# Designing a minibinder against a Pasteurellaceae plasmid stabilization protein

The target, a plasmid stabilization protein: MPKAVRLTSKARSNIQEILQNVVEFTGWASSGEKLLREFQEQFDLIGFVPKAGKAGIIAGTREVFCRSYRIVYREYDEFVEITTILHSRRKYP

The starting binder, 65 residues long: MKSLKELFKEESKEANKEVEKLKKKLKKDPEYDDTTKKEIVDDFFFFILERALARAERRRERQRR

Predicted structure:
Amino acid sequence: MPKAVRLTSKARSNIQEILQNVVEFTGWASSGEKLLREFQEQFDLIGFVPKAGKAGIIAGTREVFCRSYRIVYREYDEFVEITTILHSRRKYP
Amino acid sequence: MKSLKELFKEESKEANKEVEKLKKKLKKDPEYDDTTKKEIVDDFFFFILERALARAERRRERQRR
């Protein structure tokens, strides 16, 4: 059974900010819609295979990439928690 | 004339209010455990954010007429 995937309030805010920037740069709401769906697909995959992500920079986290976006998460017994999403060229941690 | 970014930012603020209303309603609901409540909120967040993008685009199209 796949683990439930949760987003923190920070991760939700990260998604909104990323989408704001994408629609600004492309001029198309559809670019935002595509990226949002790709994030959802990655979150689903993290639930199915929580250990697929590489060991994260912060101890206890794992990371996967969606396009150039770093998705940082923690695995717990009953769920996976997405904590941060940022462009890989941004400072991290 | 507002940019698509500005329109989406406005629609996102309204969407965030809807998420908070759902959280408040679910807090009182004894039928669901905490895990289920969080899943409902996250599913709703994705839905309303997609809707916010669509609403922003429709508003931009109206501005350009």

The site spans a target strand carrying Arg6 and Leu7 and helical stretches from Ser9 to Glu24 and Ala29 to Phe43. Two binder helices lie against it. All structures and effects here come from a structural model: they are plausible predictions, untested by experiment. Each step makes one or more swaps in the parent, the best binder so far.

## The helical face

What happens with aspartate in place of Glu39, tyrosine in place of Leu53 and lysine in place of Arg60? Glu39 has no steady partner, Leu53 rests on target Gly32 and Glu33, and Arg60 hydrogen-bonds to the backbone of target Gly27. The variant is predicted to bind far worse and has no reliable placement. Tyrosine may be too bulky, but no swap can be singled out.

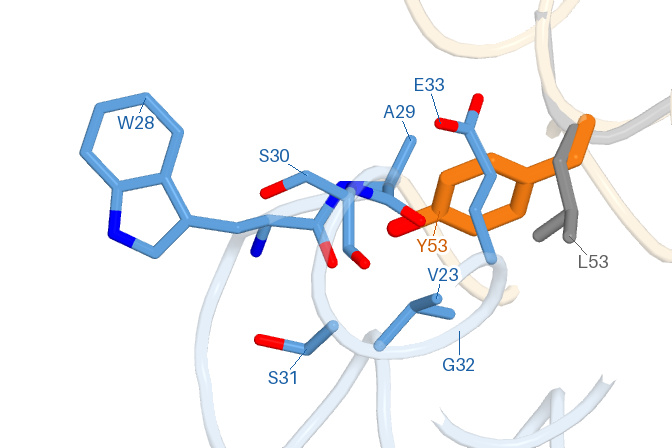
Tyrosine (orange) in place of Leu53 (gray), overlaid on the parent's pose near target Ala29, Gly32 and Glu33 (blue). Dashes in these pictures mark polar contacts in a single prediction; a bond that most other predictions lack is treated as absent in the text.

What about serine in place of Phe8, which lies against target Leu19 and Gln20? It underperforms badly in silico, leaving the binding mode uncertain. A small polar side chain probably cannot cover that leucine.

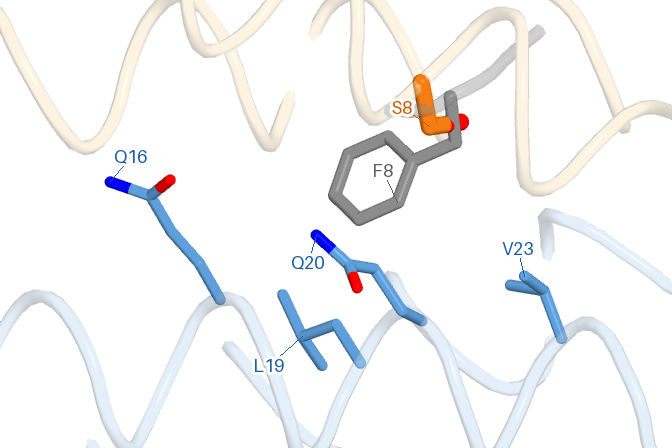
Serine in place of Phe8, overlaid on the parent's pose beside target Leu19 and Gln20.

What if we put tryptophan in place of that same Phe8, and valine in place of both Phe45 and Phe46? Phe45 touches target Arg12, Ile15 and Gln16, while Phe46 sits among target Leu7, Leu36, Gln40 and Phe43. The combination is predicted to be strongly deleterious. No convincing complex emerges; the valines may leave gaps, or tryptophan may crowd its neighbours.

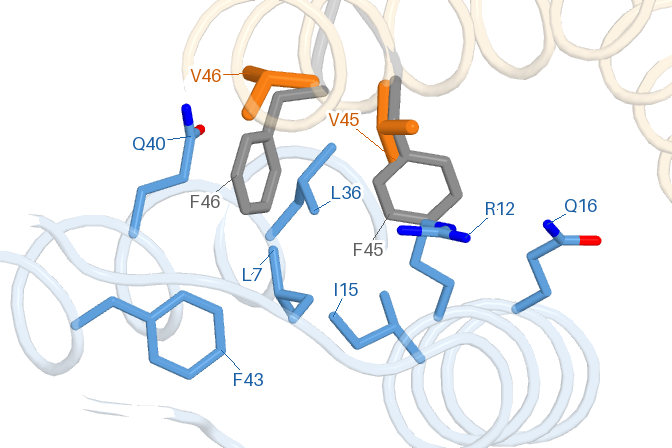
Valines in place of Phe45 and Phe46, overlaid on the parent's pose near target Leu7, Ile15 and Phe43.

How does leucine in place of Phe45 fare alone, facing target Arg12, Ile15 and Gln16? It is predicted to bind much worse, and its contacts cannot be trusted. Being hydrophobic is apparently not enough here.

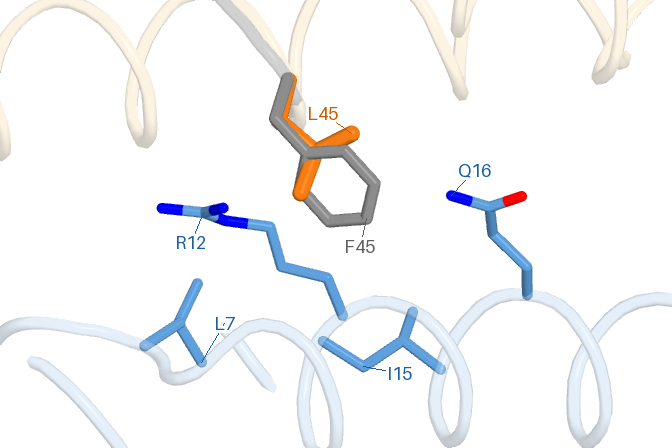
Leucine in place of Phe45, with target Leu7, Arg12, Ile15 and Gln16.

And arginine in place of Phe45, on the same patch? This falls far below the parent in silico, with no settled position. Its positive charge plausibly repels target Arg12.

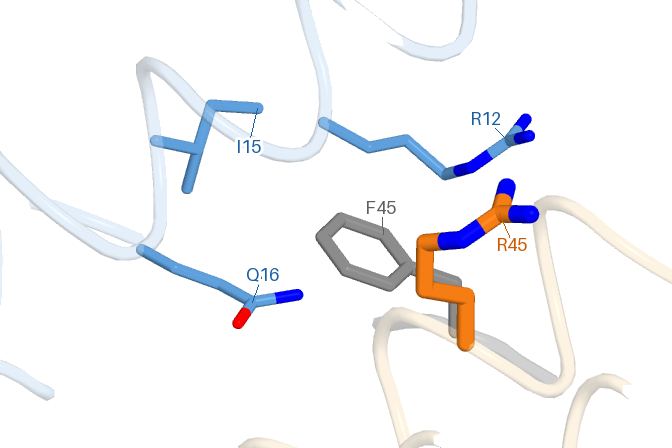
Arginine in place of Phe45, overlaid on the parent's pose by target Arg12, Ile15 and Gln16.

What does alanine in place of Leu53 do, over target Gly32 and Glu33? The swap is predicted to be highly deleterious, and the docking becomes uncertain. Glycine leaves a hollow on a helix, which leucine probably reaches and alanine does not.

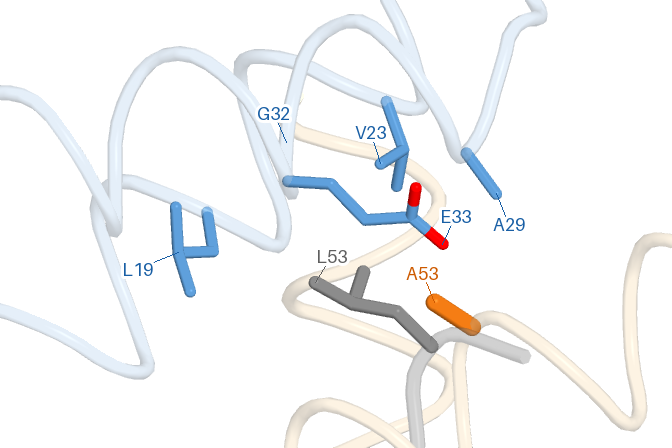
Alanine in place of Leu53, overlaid on the parent's pose above target Gly32 and Glu33.

How would methionine in place of Phe45 suit the ring's partners, target Arg12, Ile15 and Gln16? It is predicted to bind far worse. Methionine keeps only Arg12, and binder Leu49 loses target Leu19, though binder Glu39 picks up target Ala4. A flexible chain seems a poor substitute for a flat ring.

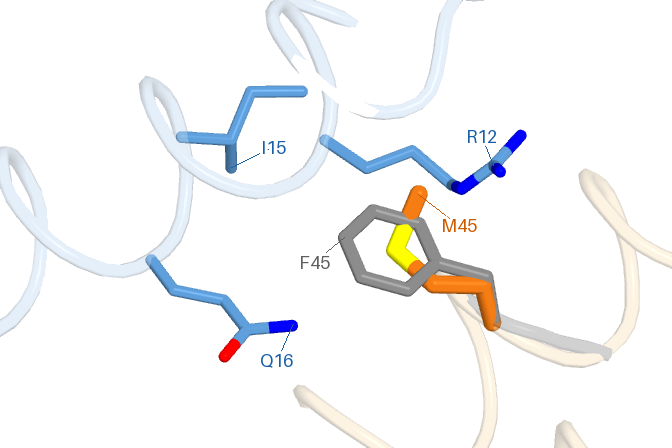
Methionine in place of Phe45, with target Arg12, Ile15 and Gln16.

## The centre and its flanks

What follows from arginine in place of Lys9, isoleucine in place of Phe46 and proline in place of Leu53? The old residues meet target Gln20, the pocket around Leu36, and Gly32 and Glu33, respectively. The trio underperforms severely in silico and yields no dependable arrangement. Proline may disrupt the binder's helix, although its effect is not isolated.

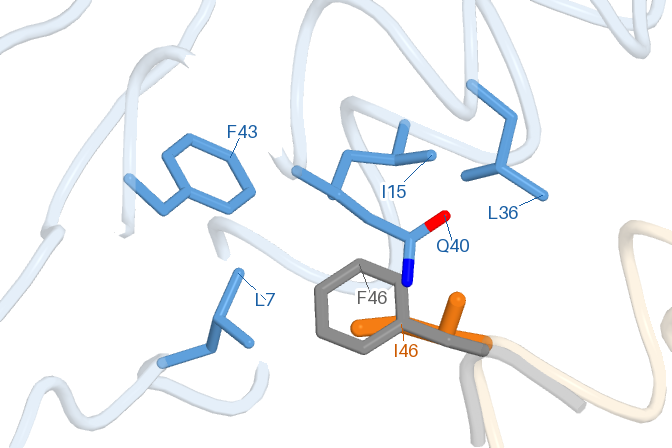
Isoleucine in place of Phe46, overlaid on the parent's pose among target Leu7, Leu36, Gln40 and Phe43.

What of serine in place of Thr35, histidine in place of Phe45 and isoleucine in place of Glu57? Thr35 hydrogen-bonds to target Arg6, Phe45 covers the patch at target Arg12, and Glu57 leans on target Ala29. Predicted binding is much worse, with no clear pose. The smaller, more polar histidine is a suspect, given the single swaps there, but the others may contribute.

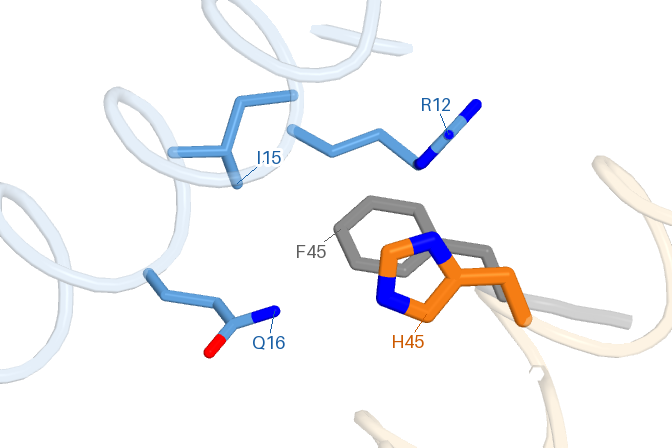
Histidine in place of Phe45, overlaid on the parent's pose near target Arg12, Ile15 and Gln16.

How about isoleucine in place of Lys9, glutamate in place of Asp34 and threonine in place of Leu53? Lys9 touches target Gln20, Asp34 forms a salt bridge with target Arg6, and Leu53 covers target Gly32 and Glu33. Together they are predicted to be strongly deleterious. The model cannot place this binder confidently, so contacts offer no explanation.

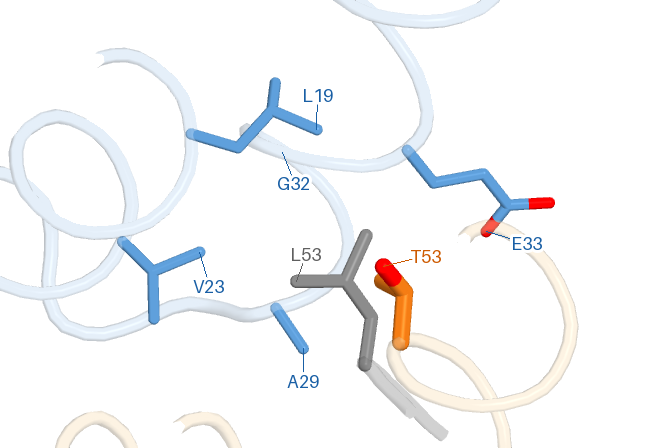
Threonine in place of Leu53, with target Ala29, Gly32 and Glu33.

What would you expect from tyrosine in place of Glu50, which forms a salt bridge with target Arg37? It outperforms the parent by a wide margin in silico and is carried forward. Tyr50 lies against target Glu33, Leu36, Arg37 and Gln40, hydrogen-bonding to Gln40 and the Arg37 backbone. The buried surface probably outweighs both the old salt bridge and another that disappears, between binder Asp34 and target Arg6.

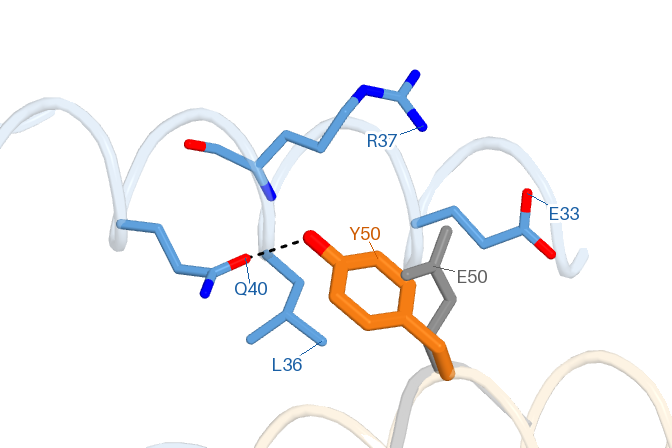
Tyrosine in place of Glu50, with target Glu33, Leu36, Arg37 and Gln40.

In this new parent, what does asparagine in place of Phe45 do? The ring here contacts target Leu7, Arg12, Ile15 and Gln16. The variant is predicted to bind far worse. Asparagine retains only Arg12, and binder Asp42 loses its packing and backbone hydrogen bond with target Leu7, suggesting that the ring also steadies its neighbour.

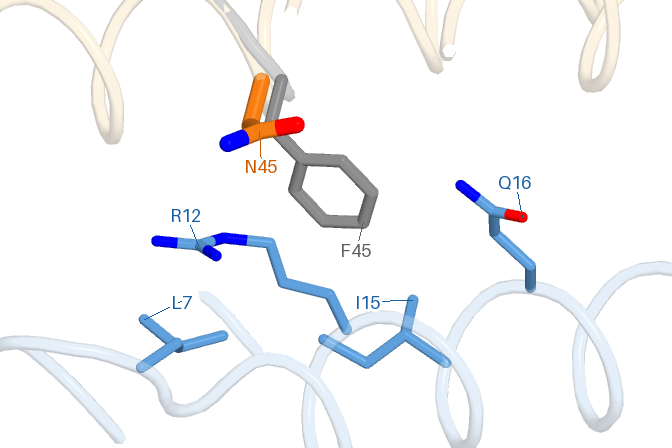
Asparagine in place of Phe45, with target Leu7, Arg12, Ile15 and Gln16.

And tyrosine in place of Phe46, amid target Leu7, Leu36, Gln40 and Phe43? This is predicted to be about neutral, so the parent stays. Tyrosine keeps the same partners; the ring likely does the work while the hydroxyl adds little.

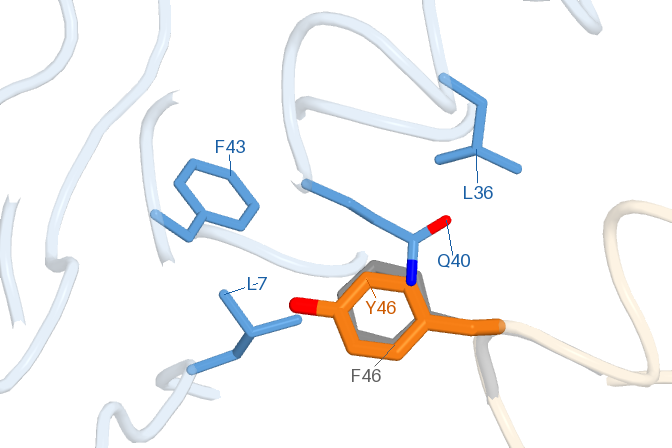
Tyrosine in place of Phe46, with target Leu7, Leu36, Gln40 and Phe43.

## The strand and neighbouring helices

What comes of alanine in place of Ser12, isoleucine in place of Lys38 and glutamate in place of Asp42? Ser12 grazes target Gln16, and Lys38 presses against the like-charged target Arg6. Asp42 touches target Leu7, hydrogen-bonds to its backbone and forms a salt bridge with target Arg12. The set is predicted to be beneficial, and all three swaps join Tyr50 in the parent.

Ala12 still only brushes target Gln16, whereas Ile38 nestles against target Ala4, Arg6 and Phe79. Glu42 keeps the aspartate's interactions and also reaches target Arg6. Elsewhere, binder Val19 gains target Arg12, binder Thr35 loses its hydrogen bond, and binder Phe45 loses target Ile15 and Gln16. Less repulsion and more hydrophobic contact may explain the gain, but the credit cannot be divided.

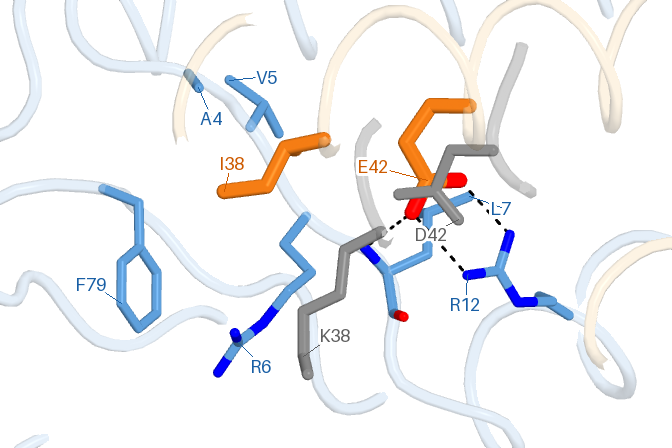
Isoleucine in place of Lys38 and glutamate in place of Asp42, with target Ala4, Arg6, Leu7, Arg12 and Phe79.

What changes with phenylalanine in place of Tyr50, which now rests on target Glu33, Leu36 and Gln40 and retains its hydrogen bonds? The variant roughly matches the parent in silico and is not kept. Phe50 contacts target Glu33, Leu36 and Arg37 without those bonds, so the ring probably supplies most of the benefit.

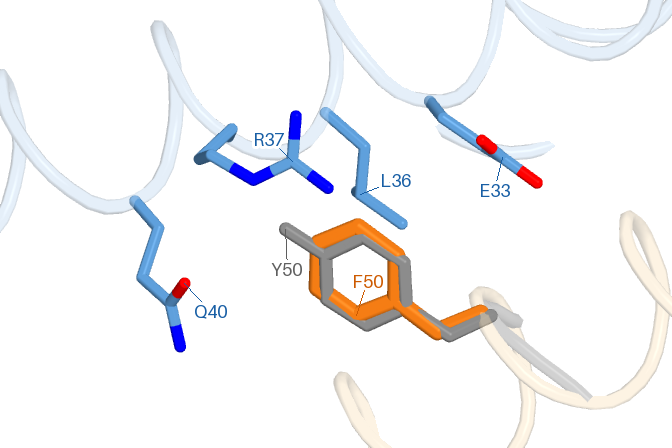
Phenylalanine in place of Tyr50, with target Glu33, Leu36, Arg37 and Gln40.

How does aspartate in place of Phe45 fare, where the ring now meets target Leu7 and the positive Arg12? It is predicted to bind much worse. Aspartate touches both, but binder Val19 loses target Arg12, and binder Glu42 loses its salt bridge and its packing against target Leu7. A short, charged side chain likely unsettles the surrounding contacts.

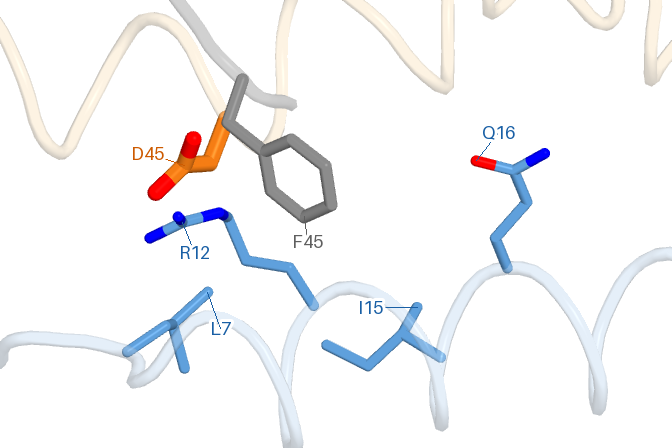
Aspartate in place of Phe45, with target Leu7, Arg12, Ile15 and Gln16.

## The whole interface

The best design carries Ala12, Ile38, Glu42 and Tyr50, and is predicted to bind far better than the start, with a confidently modelled interface.

Its sequence: MKSLKELFKEEAKEANKEVEKLKKKLKKDPEYDDTTKIEIVEDFFFFILYRALARAERRRERQRR

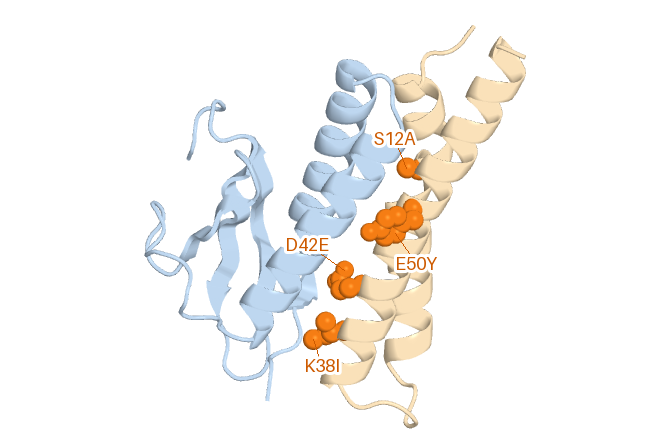
The final complex, with the target pale blue, the binder pale orange and the changed side chains as orange spheres.

So what does this target want? The predictions favor an aromatic centre on the binder's second helix: phenylalanine at 45 against target Leu7 and Arg12, and phenylalanine or tyrosine at 46 and 50 around target Leu36. They also favor keeping binder Phe8 on target Leu19 and binder Leu53 over target Gly32. Along the strand they prefer hydrophobic Ile38 and acidic Glu42 in the binder, though these are tested only together with Ala12.

The swaps to avoid, by the same predictions, are those that shrink binder Phe8 or Leu53, or trade Phe45 for an aliphatic, polar or charged side chain.